Scientist: How does an antibody grip a site that mixes aromatic rings, charged side chains and the bare backbone of a loop? The target is a bacterial nucleotidyltransferase domain-containing protein.

Its sequence is: MLLHSPALNHATPSSEAVETLEEAVRRLVQHLAPERIYLFGSLSRAEATPDSDIDLLVIVSESSLPRHRREALAYQSLWGMTAPIDVIVMTREEFQRGQQVSTSLPSTVIREGILLYERSKNG

The starting antibody Fv is: VH: QVQLQESGPGLVKPSQTLSLTCSFSGFSISEKRTIVGWIRQPSGKGLEWLAHIDYNDYEVYNPSLKSRLTISKDTSKNQVSLKITSVTAADTAVYFCARLLQGRNYVESWGQGTLVTVSS VL: DIQMTQSTSSLSASVGDRVTITCRASQSVGINLNWYQQKPGKAVKLLIYWASKLYSGVPSRFSGSGSGTDYTLTISSLQQEDFATYFCQQSKSLPVTFGQGTKLEIK

Here is the predicted structure of the unmutated complex.
Amino acid sequence: MLLHSPALNHATPSSEAVETLEEAVRRLVQHLAPERIYLFGSLSRAEATPDSDIDLLVIVSESSLPRHRREALAYQSLWGMTAPIDVIVMTREEFQRGQQVSTSLPSTVIREGILLYERSKNG
Amino acid sequence: QVQLQESGPGLVKPSQTLSLTCSFSGFSISEKRTIVGWIRQPSGKGLEWLAHIDYNDYEVYNPSLKSRLTISKDTSKNQVSLKITSVTAADTAVYFCARLLQGRNYVESWGQGTLVTVSS
Amino acid sequence: DIQMTQSTSSLSASVGDRVTITCRASQSVGINLNWYQQKPGKAVKLLIYWASKLYSGVPSRFSGSGSGTDYTLTISSLQQEDFATYFCQQSKSLPVTFGQGTKLEIK
Repeated sequence: MLLHSPALNHATPSSEAVETLEEAVRRLVQHLAPERIYLFGSLSRAEATPDSDIDLLVIVSESSLPRHRREALAYQSLWGMTAPIDVIVMTREEFQRGQQVSTSLPSTVIREGILLYERSKNG
Repeated sequence: QVQLQESGPGLVKPSQTLSLTCSFSGFSISEKRTIVGWIRQPSGKGLEWLAHIDYNDYEVYNPSLKSRLTISKDTSKNQVSLKITSVTAADTAVYFCARLLQGRNYVESWGQGTLVTVSS
Repeated sequence: DIQMTQSTSSLSASVGDRVTITCRASQSVGINLNWYQQKPGKAVKLLIYWASKLYSGVPSRFSGSGSGTDYTLTISSLQQEDFATYFCQQSKSLPVTFGQGTKLEIK
């Protein structure tokens, strides 16, 4: 449902690209249990070429792992996909803290990113 | 032209650490999506994937061997290295270096392999 | 781990024959199935990627087919240089795994 936002449809009109994003989101949700996943980079700005990366920011509630190790887990969960996908994984606190700097990735994602997934409030 | 060349000790004694180096040309490990990994083949047997490292320094290991493996890269030398600790005769094999791209996940280029024998 | 099985370890054939080599996965691997050719003393070569795509520079007599768990490599008219060992490999899941190989020999 969230993967069909008007902004996403404008930025990546092909059904293959949408299916790729949906599969990536399913895998990341299954393995990382995130709060949110954003698309950013050239695809979010409608500047993509056929060779463009899919850039995803995954936000988790908290983590005892350093960022590099969280991202290694994300890489492993996406293994076998036939599209180039780059993933950054932040905790909620890291994401909130970064928004206080206007040139940071969090601020850029808030400004230009497309929300692909948000966890439902379940108690 | 992409070329990969393995180098190793030839002979290693049991319980020691096996060190392998892949030197390559025609690409850099820092190029986007680049993955360099290690695969081995015991004599007359199948291929076994061991580990790989990518342009973002993400390391992936075969779980059955993970506690004994360390992969690393030296971007300035165009090299990727593998260490295997506590070797036994079961580690005797031809060791191949391999190049692949993230998102494609098939091995485009292989080195010619280097034989490592674990023997007293 | 996904296990890859090539039920035939050795296959004899003559030049000009049509040859089919099979590979079975313990669970679905989709298009993430690749085929390689190995000859003694030479680097391994990629033949087929993503189940059916012919790699650049590979002769058109090679083809791949299959989906799910059952895959085949076909050589439509065997040439002298095709006598080699052939491996399938899945890249759906880590760890990456290979079939044990099928050696194609001169009859």

Colleague: It has to cover nonpolar surface while finding partners for the polar groups it takes out of water. Every structure and outcome here is a prediction, with no measurement behind it. HC and LC mark the antibody's heavy and light chains, each numbered sequentially.

Scientist: What happens with LC p.Trp50Thr and LC p.Ser91Ile?

Colleague: LC Trp50 rests against target Thr82, and the backbone of LC Ser91 hydrogen-bonds to target Trp79. The modelled interface is essentially unchanged, so the start remains the current lead. The threonine loses touch with the target, while the isoleucine keeps the backbone bond and adds packing on Trp79. HC Asn105 also gains a bond to the target's Gly80 backbone. Gains and losses may cancel.

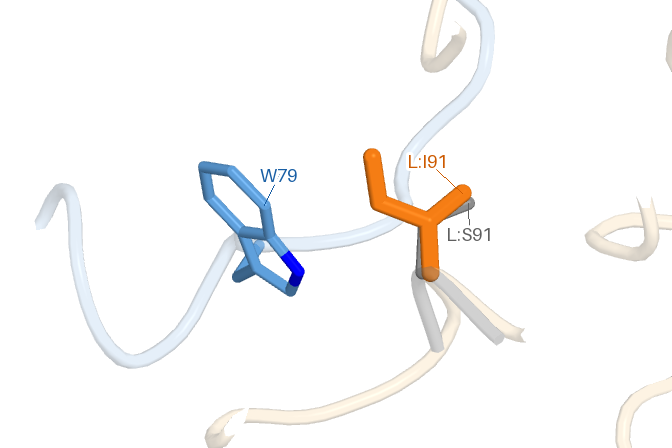
LC p.Ser91Ile beside target Trp79, with the old side chain gray, the new one orange and the target blue. Dashes in these pictures mark polar contacts in a single prediction; the discussion ignores those that don't recur across predictions.

Scientist: And HC p.Tyr58Glu with HC p.Gln102Asn?

Colleague: HC Tyr58 has no consistent partner in the starting model, and HC Gln102 only grazes target Tyr75, Pro84 and Ile85. The modelled interface deteriorates sharply, and the mutant has no reliable placement. Those sparse contacts don't explain so large a loss.

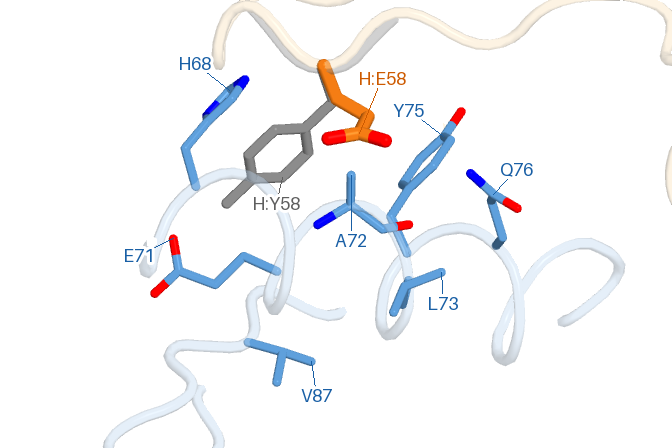
HC p.Tyr58Glu, overlaid on the earlier pose, near target His68, Glu71, Ala72 and Tyr75.

Scientist: What about HC p.Gly103Glu alone?

Colleague: This CDR-H3 glycine hydrogen-bonds to target Ala83, backbone to backbone. With glutamate the modelled interface deteriorates, and the binding geometry becomes uncertain. Such a close approach may leave no room for a side chain, or may require backbone angles that suit glycine.

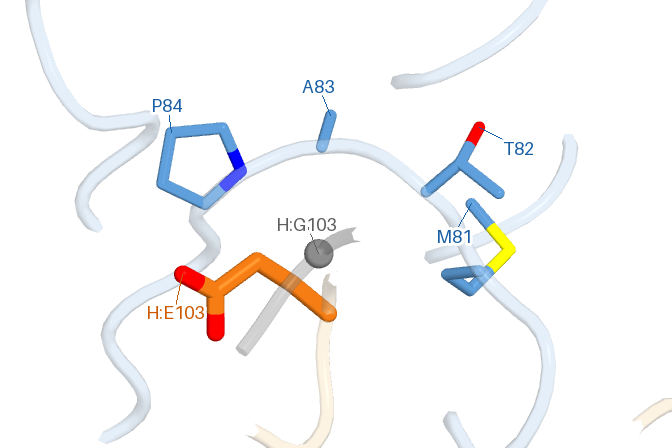
HC p.Gly103Glu with target Met81, Thr82, Ala83 and Pro84.

Scientist: Suppose the edits are HC p.Lys32Arg and LC p.Ser91His.

Colleague: HC Lys32 forms salt bridges with target Asp53 and Asp86, and LC Ser91 has its backbone bond to target Trp79. The modelled interface deteriorates badly, leaving no trustworthy pose. Keeping the positive charge is not enough here. Either larger side chain could be a poor fit.

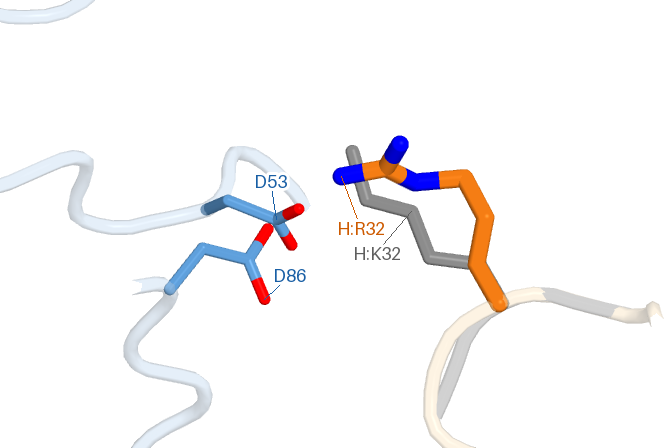
HC p.Lys32Arg, overlaid on the earlier pose, with target Asp53 and Asp86.

Scientist: How do HC p.Arg33Ile and LC p.Leu94Phe fare?

Colleague: HC Arg33 pairs with target Asp53 and lies against Pro84, while LC Leu94 touches target Gln76 and Trp79. There is a large deterioration in the modelled interface, with no dependable pose to inspect. Losing the salt bridge and crowding the tryptophan are both plausible causes.

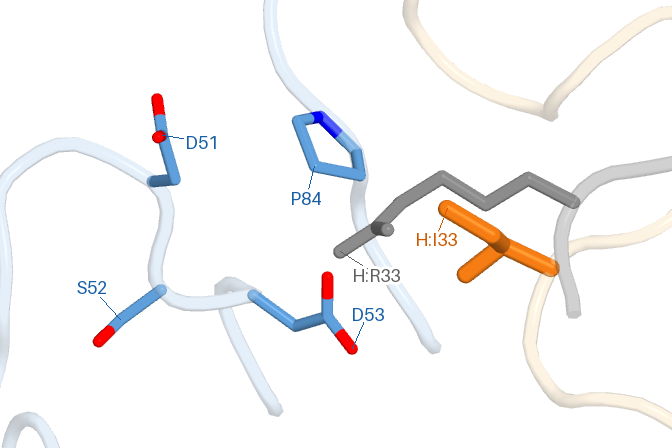
HC p.Arg33Ile near target Asp51, Ser52, Asp53 and Pro84.

Scientist: And HC p.Gly103Pro with LC p.Leu94Trp?

Colleague: These replace the glycine bonded to target Ala83 and the leucine against target Gln76 and Trp79. The modelled interface deteriorates severely, and the antibody's position is unresolved. Proline constrains the backbone and lacks an amide hydrogen, while tryptophan is much bulkier than leucine, so either could disturb the fit.

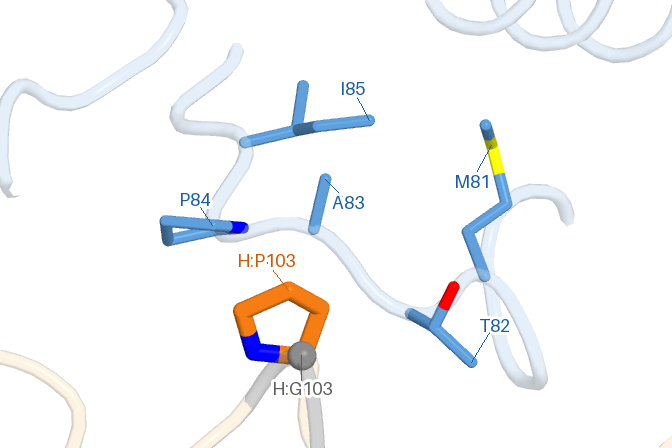
HC p.Gly103Pro, overlaid on the earlier pose, along target Met81 to Ile85.

Scientist: What comes of LC p.Asn32Leu with LC p.Lys92Asn?

Colleague: LC Asn32 sits against target Gly80 and hydrogen-bonds to its backbone. LC Lys92 merely brushes target Trp79 and Gly80. The modelled interface improves, and this mutant becomes the current lead. LC Asn92 bonds to target Arg27 through both backbone and side chain. LC Leu32 keeps the packing without the hydrogen bond, and LC Ile31 loses contact with target Thr82. A neutral amide probably suits the arginine better than a positive lysine does, though this pair alone cannot assign credit.

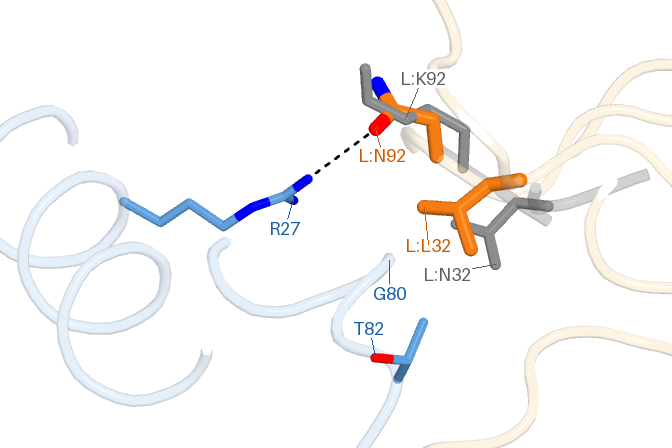
LC p.Asn32Leu and LC p.Lys92Asn with target Arg27, Gly80 and Thr82.

Scientist: On that background, what about HC p.Val60His and HC p.Gly103Leu?

Colleague: HC Val60 lies against target Tyr75 and Gln76, and HC Gly103 still bonds to target Ala83. The modelled interface deteriorates greatly, with no credible arrangement of the complex. That fits a need for glycine, although the histidine may also crowd the target helix.

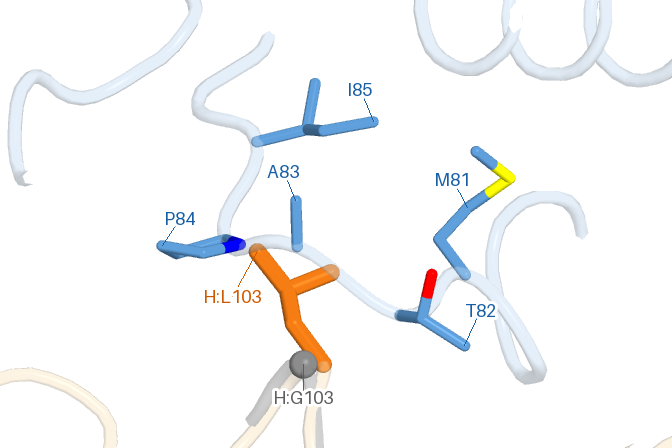
HC p.Gly103Leu, overlaid on the earlier pose, along target Met81 to Ile85.

Scientist: And HC p.Arg33His with LC p.Asn92Lys?

Colleague: In the current lead, HC Arg33 forms salt bridges with target Asp53 and Asp86 and touches Pro84, while LC Asn92 bonds to target Arg27. Here the modelled interface deteriorates. Histidine retains only the Pro84 contact, and lysine goes back to skimming Trp79 and Gly80. Both polar losses may contribute.

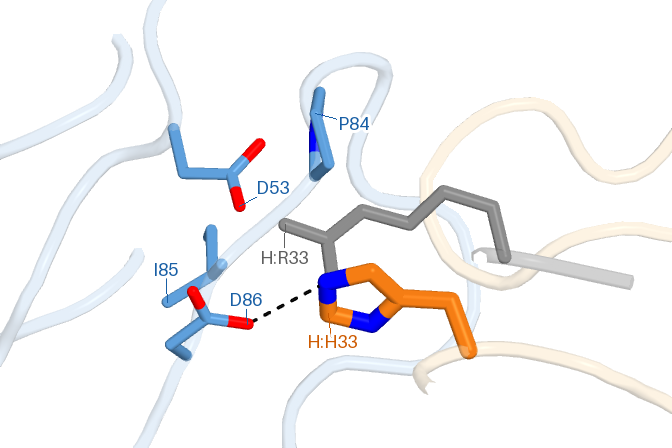
HC p.Arg33His with target Asp53, Pro84, Ile85 and Asp86.

Scientist: What do HC p.Arg33Lys and HC p.Ile35Asn do?

Colleague: The arginine holds those same aspartates, and HC Ile35 packs against target Trp79. The modelled interface deteriorates steeply, and no pose is convincing. Lysine may not span the acids as arginine's broad guanidinium does, and asparagine puts a polar group where hydrocarbon meets the ring in the current lead.

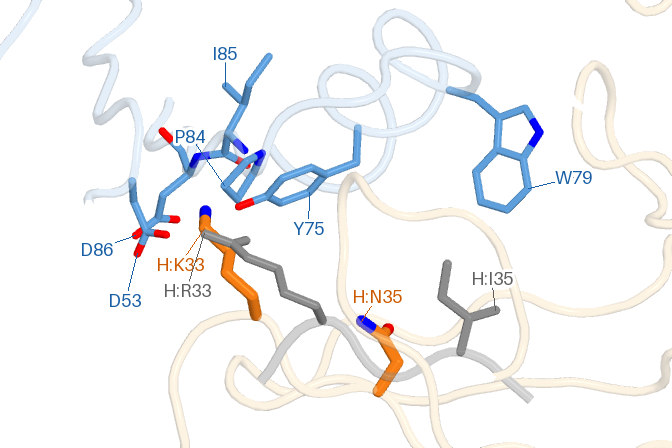
HC p.Arg33Lys and HC p.Ile35Asn with target Asp53, Tyr75, Trp79, Pro84 and Asp86.

Scientist: What about LC p.Leu32Asn by itself?

Colleague: LC Leu32 rests on target Gly80. The modelled interface improves, making this the current lead. Asparagine keeps the packing and restores the hydrogen bond to the Gly80 backbone, which probably helps. This mutant differs from the start only by LC p.Lys92Asn, so that edit accounts for the earlier gain.

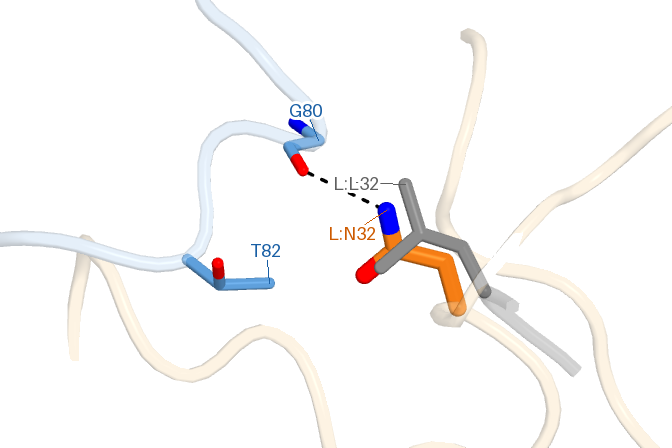
LC p.Leu32Asn beside target Gly80 and Thr82.

Scientist: And HC p.Leu100Thr?

Colleague: HC Leu100, in CDR-H3, presses against target Trp79. With threonine, the modelled interface deteriorates. The shorter side chain makes no lasting contact, and HC Arg33 loses a hydrogen bond to the target's Ile85 backbone. HC Asn105 now touches Trp79, but apparently cannot replace leucine's nonpolar cover.

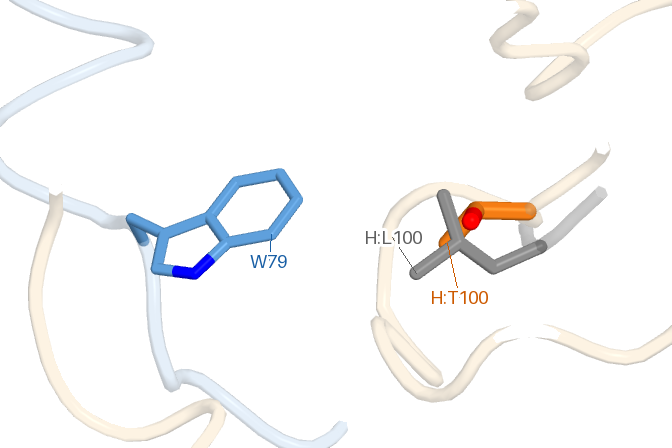
HC p.Leu100Thr beside target Trp79.

Scientist: How about HC p.Tyr58Val with LC p.Asn92Tyr?

Colleague: In the current lead, HC Tyr58 lies along the target helix at His68, Glu71, Ala72 and Tyr75, and LC Asn92 bonds to target Arg27. The modelled interface deteriorates by a wide margin. Valine reaches only Ala72, and the new tyrosine just grazes target Glu23, Arg27, Trp79 and Gly80. Lost helix coverage and the lost hydrogen bond probably both matter.

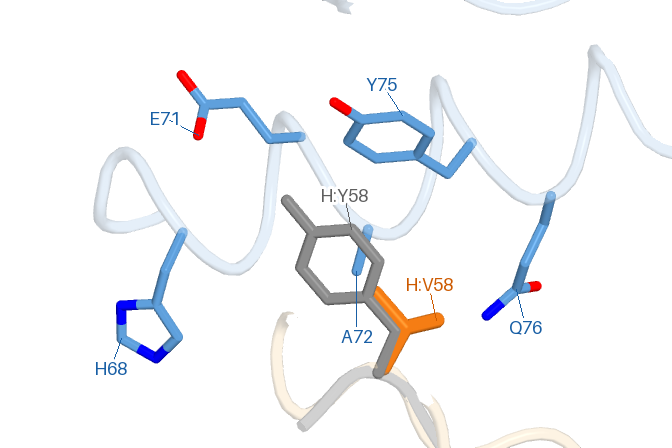
HC p.Tyr58Val with target His68, Glu71, Ala72, Tyr75 and Gln76.

Scientist: What follows from HC p.Arg33Leu and LC p.Leu94Ser?

Colleague: HC Arg33 engages target Asp53, Asp86, Pro84 and the Ile85 backbone, while LC Leu94 covers target Gln76 and Trp79. The modelled interface deteriorates sharply, and the mutant cannot be placed reliably. Leucine offers no charge and serine little nonpolar surface, so both patches probably suffer.

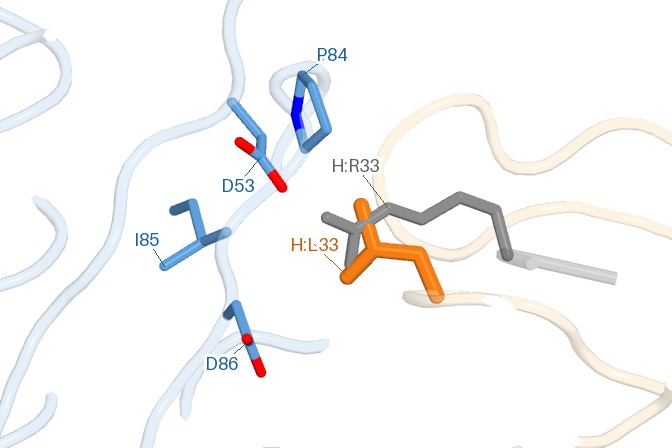
HC p.Arg33Leu with target Asp53, Pro84, Ile85 and Asp86.

Scientist: And HC p.Tyr58Gln alone?

Colleague: The tyrosine spans target His68, Glu71, Ala72 and Tyr75. Replacing it makes the modelled interface deteriorate. Glutamine still touches Ala72 and Tyr75 and adds a hydrogen bond to the Ala72 backbone, but gives up His68 and Glu71. A broad ring seems worth more here than that extra bond.

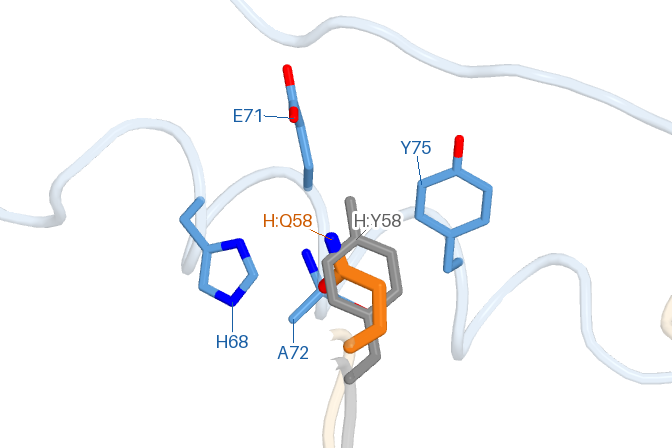
HC p.Tyr58Gln with target His68, Glu71, Ala72 and Tyr75.

Scientist: What about HC p.Asp54Thr with LC p.Asn32Thr?

Colleague: HC Asp54 scarcely reaches target Tyr75, and LC Asn32 has its packing and hydrogen bond at target Gly80. The modelled interface improves, and both edits enter the current lead. HC Thr54 packs against Tyr75, whereas LC Thr32 only brushes target Gly80 and Thr82.

Other contacts shift too. The HC Asp57 backbone bonds to target His68, and HC Asn105 trades its bond to the target's Met81 backbone for packing on Trp79. LC Ser91 now bonds to that tryptophan through its side chain instead of its backbone, and HC Arg33 loses its bond to target Ile85. Swapping a carboxylate for threonine beside an aromatic ring plausibly helps, but neither edit is isolated.

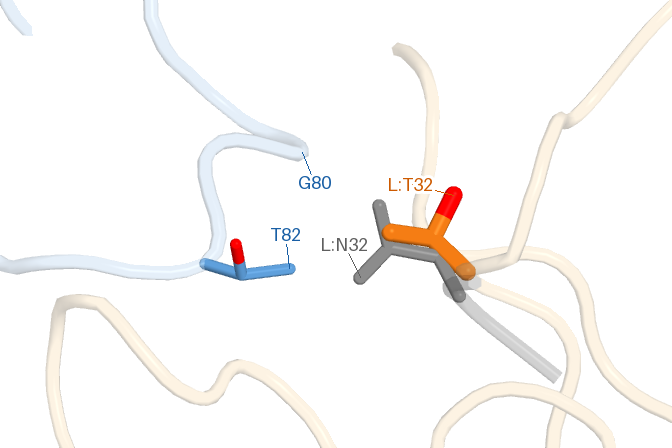
LC p.Asn32Thr beside target Gly80 and Thr82.

Scientist: Which design ranks highest overall?

Colleague: That one, carrying HC p.Asp54Thr, LC p.Asn32Thr and LC p.Lys92Asn. Its modelled interface improves greatly on the start and is predicted with confidence.

Its sequence is: VH: QVQLQESGPGLVKPSQTLSLTCSFSGFSISEKRTIVGWIRQPSGKGLEWLAHITYNDYEVYNPSLKSRLTISKDTSKNQVSLKITSVTAADTAVYFCARLLQGRNYVESWGQGTLVTVSS VL: DIQMTQSTSSLSASVGDRVTITCRASQSVGITLNWYQQKPGKAVKLLIYWASKLYSGVPSRFSGSGSGTDYTLTISSLQQEDFATYFCQQSNSLPVTFGQGTKLEIK

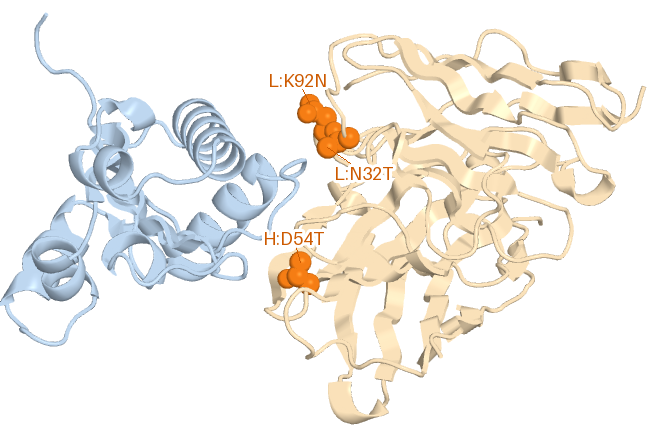
The final complex, with the target pale blue, the antibody pale orange and side chains that differ from the start as orange spheres.

Scientist: So what does this target want from a binder?

Colleague: The predictions favor a largely nonpolar pocket around target Trp79, lined by HC Ile35, His52 and Leu100 and LC Leu94 and Val96. Along the target helix bearing Tyr75, they favor the broad ring of HC Tyr58, with compact, uncharged HC Thr54 and Val60 alongside. They also favor matched polar partners: positive HC Lys32 and Arg33 at the acidic patch of target Asp53 and Asp86, the neutral amide of LC Asn92 at target Arg27, and HC Gly103 against the target's Ala83 backbone. At LC position 32, asparagine outranks leucine, yet the best design has threonine and does without the bond to target Gly80.

The predictions argue against adding a side chain at HC Gly103, shrinking HC Leu100 or Tyr58, or putting lysine at LC position 92. Replacing HC Arg33 or LC Leu94 also looks unfavorable, though that evidence comes entirely from paired edits.